The target was helix-turn-helix domain protein 2 from Achromobacter, possibly a single domain of it.

Target sequence: MPPETKKRLELFAGRLRAARKGRGWTQARLATVASLGISTVRAIEHGEPSTSIGSYLAVLWALDLDSGIDQLVPADLAAASIGSTPIDTNF

Starting nanobody (each chain numbered sequentially): DVQLVESGGGLVQPGGSLRLSCAASESIVRKYYMAWYRQGPGEQRELVAVIKPSGGTVYADSVKGRFTISRDNAKNMVYLLMSNLRPEDTAVYYCNRLDGGPWGQGTQVTVSS

This is the structural model for those sequences.
């Protein structure tokens, strides 16, 4: 795994843990609201890279913090790249 | 001090329906995770349903597909629509903020033939 990716994931996991703690929730409560096992929540809060993105999104959803995913890959990113860049897809 | 008043309980036959209501004394419903809990005879209070400030909902496996939590932010009310009731749903039902307190008196639901 790239070192930058590992670092970003560790920071992200720390922010998820802080968001849970800010609500006064235990990991068990977060697991319940996210419909996950508690071991999965613990793995997510440690930045475990093998945990599915679906599980990370479920935690974000439980914390009411999932709306930002819509901006992570902008809807027009592929269109903007194709429309603004001369690329080999031209025949 | 927030007070929570549960109502709408009663005696119902198996397969029946009830709608529980929860009135809060302050405007807490729109900004907090609100929940219904229940406590059967000799049992610990258990979480039944949660509604998030954004409107998303979560249910205990035992009630999924049969119960619906909802809210009215303008009236500061939370509801629990219970359908296809079973004898094991017999309990005192409470509403509160998720992991909050203090508790109201609750409302008794009894499912019996």
């Amino acid at each position: 795994m790239p070192p930058e990716t590992k670092k970003r994931l560790e920071l992200f996991a720390g922010r998820l843990r802080a968001a849970r703690k800010g609500r006064g929730w235990t990991q068990a409560r977060l697991a319940t609201v996210a419909s996950l096992g508690i071991s999965t929540v613990r793995a997510i809060e440690h930045g475990e890279p093998s945990t599915s993105i679906g599980s990370y999104l479920a935690v974000l959803w439980a914390l009411d913090l999932d709306s930002g995913i819509d901006q992570l890959v902008p809807a027009d990113l592929a269109a903007a790249s194709i429309g603004s860049t001369p690329i080999d897809t031209n025949f | 001090d927030v007070q929570l008043v549960e109502s709408g309980g009663g005696l119902v036959q198996p397969g029946g329906s009830l709608r529980l209501s929860c009135a809060a004394s302050e405007s807490i419903v729109r900004k907090y995770y609100m929940a219904w809990y229940r406590q059967g005879p000799g049992e610990q209070r258990e979480l039944v349903a949660v509604i998030k400030p954004s409107g998303g909902t979560v249910y205990a496996d035992s009630v999924k597909g049969r119960f619906t939590i909802s809210r009215d932010n303008a009236k500061n009310m939370v509801y629990l629509l219970m359908s296809n009731l079973r004898p094991e749903d017999t309990a005192v039902y409470y509403c509160n903020r998720l992991d909050g307190g203090p508790w109201g008196q609750g409302t008794q639901v009894t499912v019996s033939s």

All structures and binding effects described here were computed, not measured.

## Round 1: D99K

Binder D99, in CDR3, lay against target R29 and formed a salt bridge with it. The D99K variant was predicted to associate less readily than the parent, the starting design, and was discarded. K99 only grazed target R23, probably because reversing the charge turned attraction to R29 into repulsion.

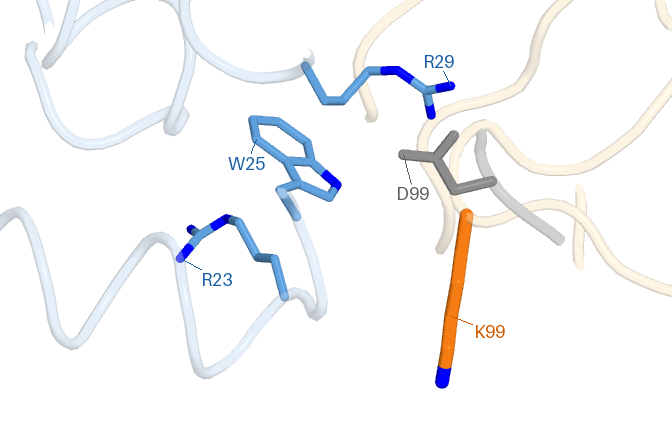
D99K near target R23, W25 and R29, with the old side chain gray, the new one orange and target residues blue. Dashes in these pictures mark polar contacts in a single prediction; a bond that most other predictions lack is treated as absent in the text.

## Round 2: L98A+D99E

In CDR3, L98 rested on target W25 and R29, while D99 paired with R29. The variant bound far worse in the prediction and was dropped. No reliable complex emerged. Alanine may have left too little hydrophobic surface against W25, although the two changes were not separated.

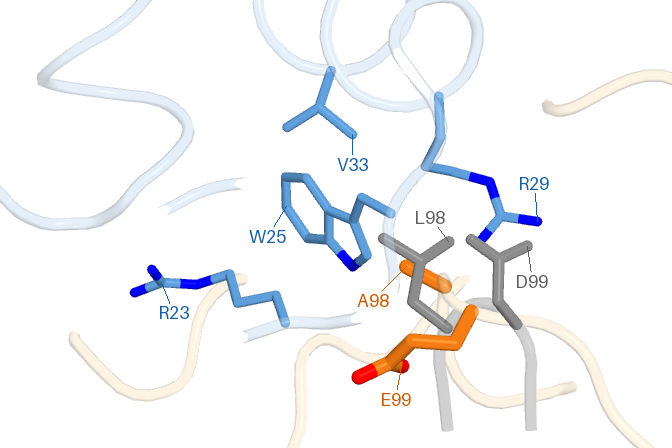
L98A+D99E near target R23, W25, R29 and V33.

## Round 3: P53G+L98Q

P53, in CDR2, only brushed target D64, and L98 contacted target W25 and R29. The variant was likely a much poorer binder, so the parent stayed. Its placement was uncertain. Glycine could have loosened the loop, and polar glutamine may have suited the tryptophan surface poorly.

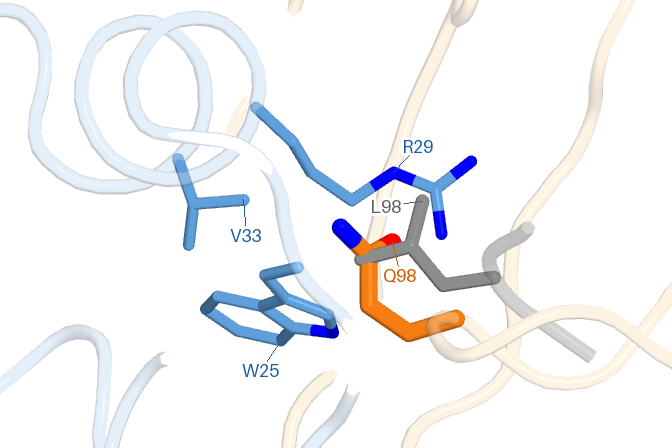
L98Q near target W25, R29 and V33.

## Round 4: K52Y+S54Y

In CDR2, K52 lay against target W61 and D64, hydrogen-bonding to the W61 backbone and forming a salt bridge with D64. S54 made two hydrogen bonds to D64, one through its own backbone. Predicted affinity declined steeply, and both changes were rejected. No dependable binding mode was found; the tyrosines removed a positive charge and may have crowded D64.

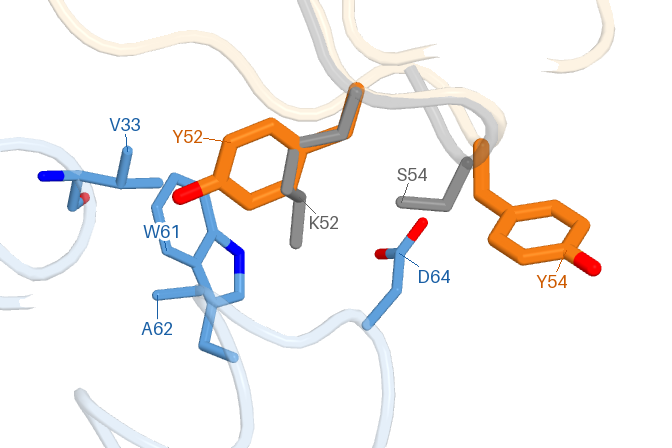
K52Y+S54Y laid onto the parent's pose, near target V33, W61, A62 and D64.

## Round 5: S54T

This change added a methyl group to the serine that hydrogen-bonded to target D64. The model suggested that S54T left affinity lower, and it was not kept. T54 retained one hydrogen bond to D64 but lost the one from its own backbone.

Binder Y33 gained contact with target R23 and another hydrogen bond to D64, but lost its bond to the L63 backbone. Binder L98 gained a backbone hydrogen bond to target R29, while D99 stopped packing against that arginine. The branched side chain may have shifted a closely fitted interface.

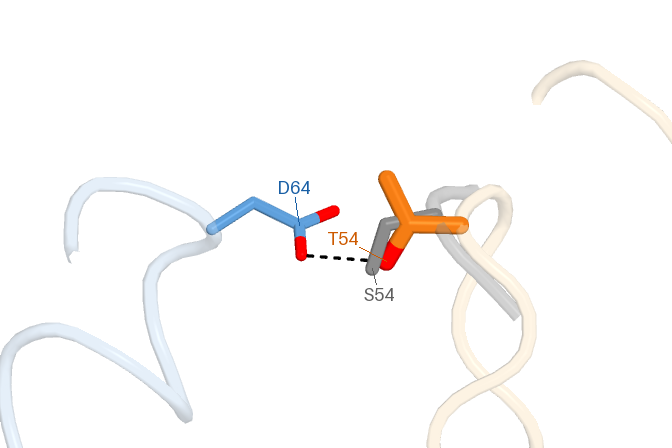
S54T beside target D64.

## Round 6: P53D+L98V

P53 sat at the edge of target D64, and L98 lay on target W25 and R29. The variant was predicted to associate far less readily and was set aside. It could not be docked convincingly. Aspartate may have repelled D64, or the shorter valine may have fitted W25 poorly.

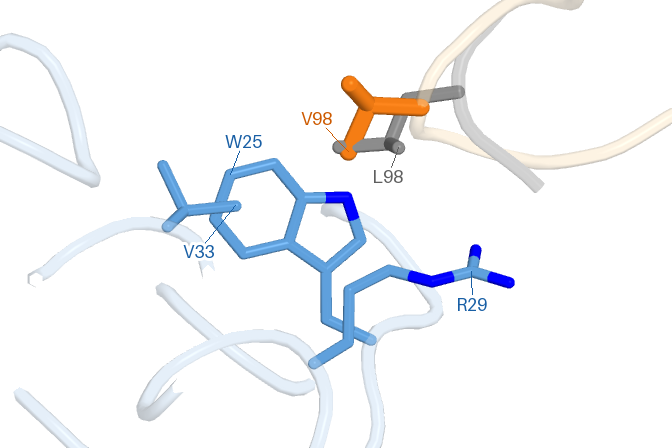
L98V near target W25, R29 and V33.

## Round 7: V58I

V58, in CDR2, made hydrophobic contact with target V33 and W61. The V58I variant was modelled to bind worse, so valine remained. I58 touched the same two residues, leaving the decline unexplained by the contacts.

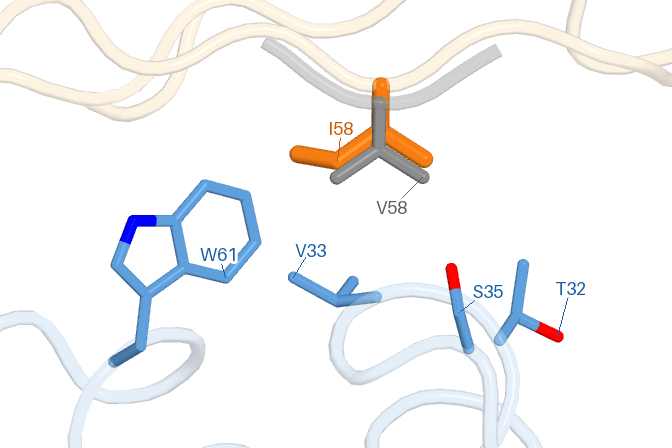
V58I near target T32, V33, S35 and W61.

## Round 8: S54R

Arginine replaced the small serine that was hydrogen-bonded to target D64. S54R was likely a poorer binder than the parent and was discarded. R54 lay against D64 and hydrogen-bonded to its backbone, but formed no salt bridge. As with threonine, a larger side chain apparently could not reproduce serine's bonding geometry.

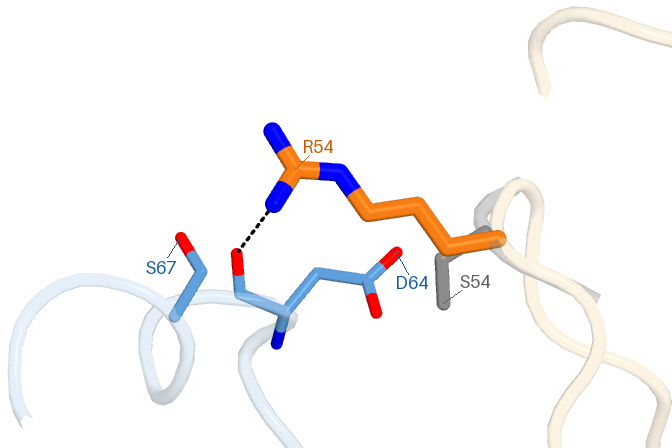
S54R near target D64 and S67.

## Round 9: Y33H+D99E

Y33, in CDR1, rested on target W25 and A62 and hydrogen-bonded to the backbones of A62, L63 and D64. D99 was paired with target R29. Predicted affinity improved, and the variant became the parent.

H33 lay against W25 and L63, keeping only the hydrogen bond to A62. E99 preserved the salt bridge and also reached W25. Binder framework residue L47 now contacted R29, and P53 settled against D64. The smaller histidine may have allowed closer seating, but this round alone could not credit either change.

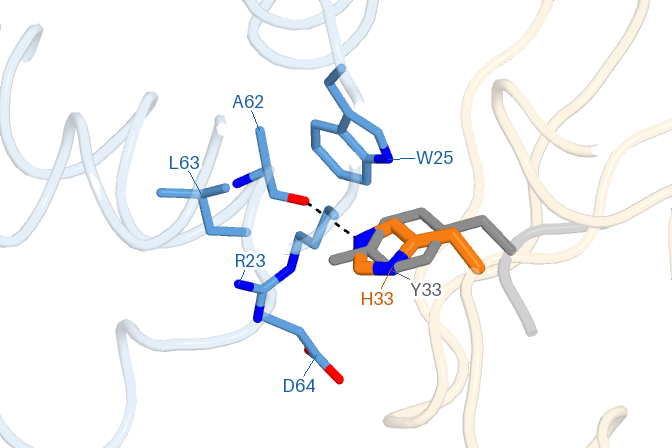
Y33H near target R23, W25, A62, L63 and D64.

## Round 10: K52I+E99Y

Binder K52 formed a salt bridge with target D64 and contacted W61; E99 formed one with target R29 and contacted W25. The model suggested that the changes left affinity far lower, and neither was retained. No credible complex was obtained, plausibly because both charge pairs were removed together.

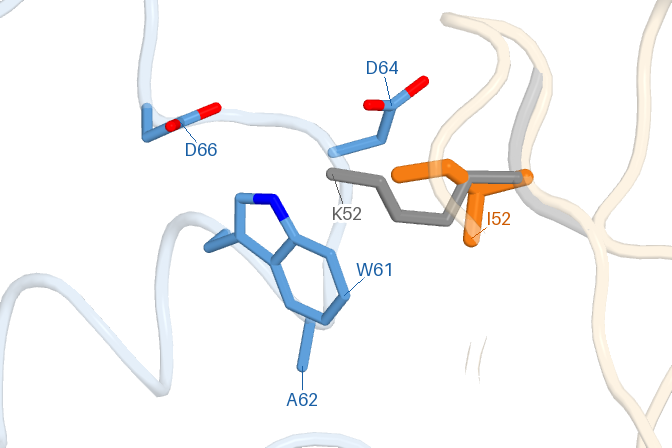
K52I laid onto the parent's pose, near target W61, A62, D64 and D66.

## Round 11: R30S+H33F

In CDR1, R30 had no consistent target contact, whereas H33 touched target W25 and L63 and hydrogen-bonded to A62. The variant was predicted to associate less readily, and the parent stood.

S30 likewise made no steady contact. F33 touched target R23, W25, A62, L63 and D64 but made no hydrogen bond. Binder L47, P53 and E99 lost their packing against R29, D64 and W25, respectively. The missing hydrogen bond was a possible cause, though R30S could have contributed.

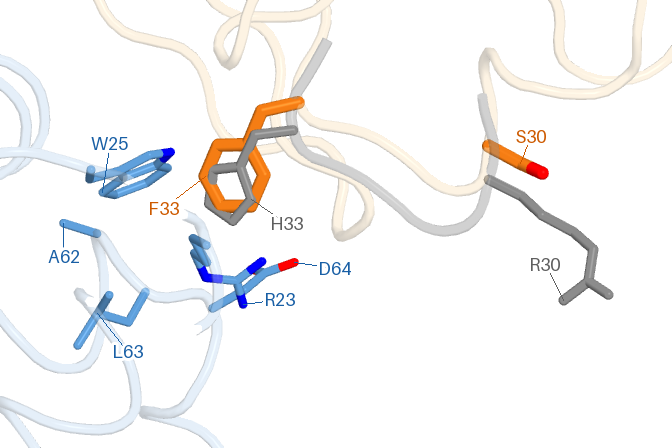
R30S+H33F, with target R23, W25, A62, L63 and D64 drawn.

## Round 12: V58I

V58 still rested on target V33 and W61 when this change was repeated in the Y33H+D99E parent. The variant again bound worse in the prediction and was dropped. The contacts were unchanged and gave no explanation, but declines in two backgrounds hinted at little room for an extra carbon.

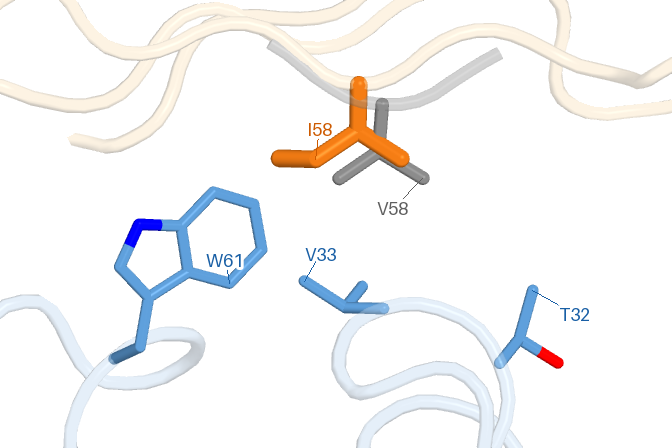
V58I near target T32, V33 and W61.

## Round 13: E99D

This change restored the original aspartate where E99 touched target W25 and formed a salt bridge with R29. E99D was likely a better binder and became the parent. D99 gave up W25 but kept its packing and salt bridge with R29; the shorter acid may have held that pairing with less flexibility. Only Y33H now differed from the start, so the net predicted gain belonged to histidine.

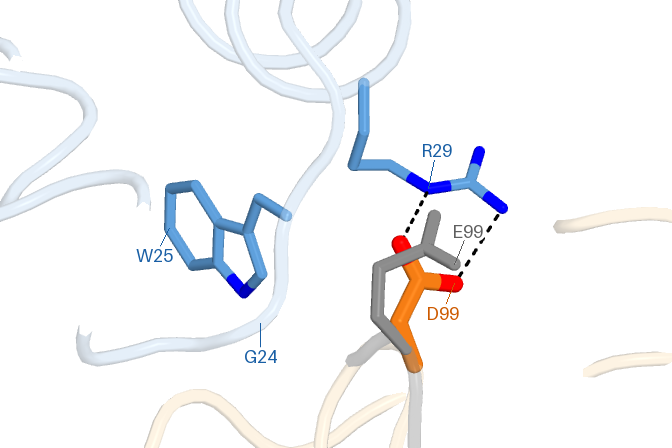
E99D near target G24, W25 and R29.

## Round 14: H33F

Binder H33, which contacted target W25 and L63 and hydrogen-bonded to the A62 backbone, was now changed alone. Predicted affinity declined sharply, and histidine was retained. F33 lay against W25, A62, L63 and D64 without hydrogen bonding, and binder P53 lost its packing on D64. Together with the tyrosine result, this suggested that the site favored a ring that was both compact and polar.

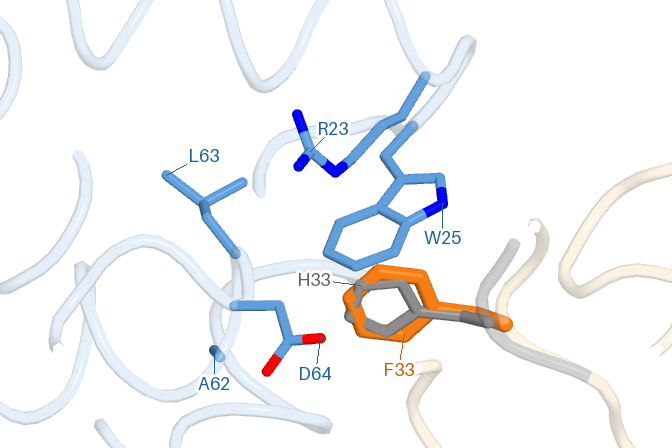
H33F near target R23, W25, A62, L63 and D64.

## Round 15: H33V+L98M

Binder H33 and L98 both touched target W25, with H33 also contacting L63 and A62, and L98 contacting R29. The model suggested that the pair left affinity much lower, and it was rejected. The binding mode was unresolved. Valine lacked histidine's ring and hydrogen-bonding ability, and flexible methionine may have fitted less well than leucine.

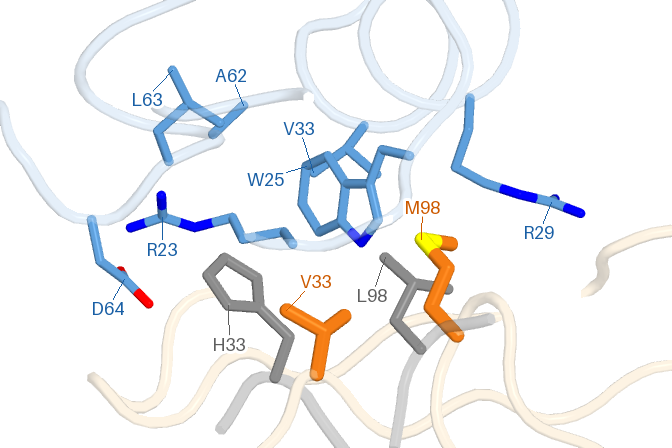
H33V+L98M near target R23, W25, R29, V33, A62, L63 and D64.

## Round 16: K52L

Binder K52 lay against target W61 and D64, bonding to the backbone of the first and the carboxylate of the second. K52L was predicted to associate far less readily and was discarded. No trustworthy pose remained. This single change implied that hydrophobic bulk could not replace lysine's charged tip.

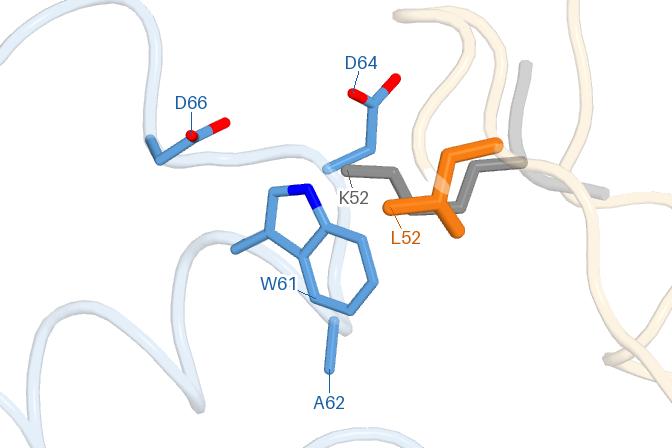
K52L near target W61, A62, D64 and D66.

## Round 17: K52R+L98R

Arginines replaced K52, the partner of target W61 and D64, and L98, which rested on target W25 and R29. The variant was modelled to bind far worse, and the parent was kept. Its position on the target was uncertain. R98 may have repelled R29, or R52 may have been too bulky despite keeping the charge.

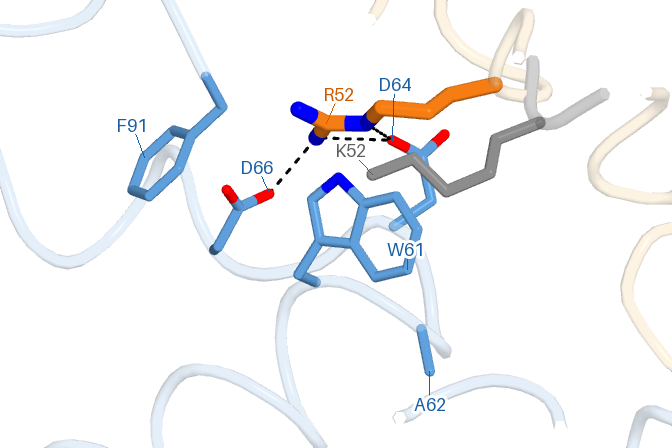
K52R near target W61, A62, D64, D66 and F91.

## Final design and target preferences

The best design came from round 13 and differed from the start only by Y33H. It was predicted to bind far better than the start, with moderate confidence in the modelled interface.

Final sequence: DVQLVESGGGLVQPGGSLRLSCAASESIVRKYHMAWYRQGPGEQRELVAVIKPSGGTVYADSVKGRFTISRDNAKNMVYLLMSNLRPEDTAVYYCNRLDGGPWGQGTQVTVSS

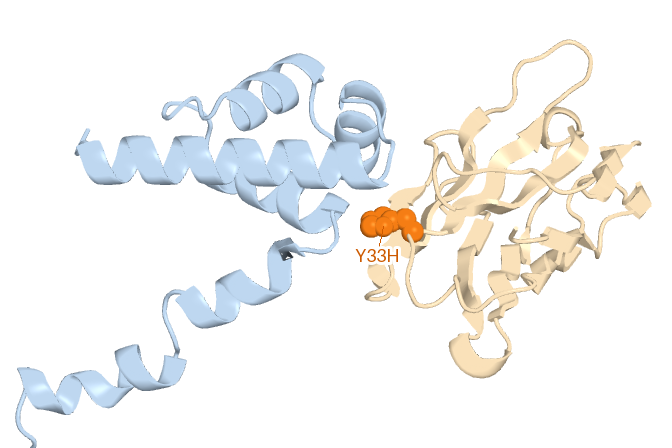
The final complex, with the target pale blue, the binder pale orange and the side chain that differs from the start as orange spheres.

The predictions favored a compact polar ring, histidine, at binder position 33, lying against target W25 and L63 and hydrogen-bonding to the A62 backbone. They also favored two complementary charges: lysine at 52 for target D64, and an acid at 99, preferably aspartate, for target R29. Small residues suited CDR2, with serine at 54 bonding to D64 and valine at 58 resting on V33 and W61. Binder L98 covered W25 and R29; every variant replacing it fared far worse, although each carried a second change. L47 and P53 added packing on R29 and D64 but were never tested alone.

The predictions disfavored phenylalanine at 33, removal or reversal of the paired charges, and larger side chains at 54 or 58. Touching more target residues did not in itself improve predicted binding.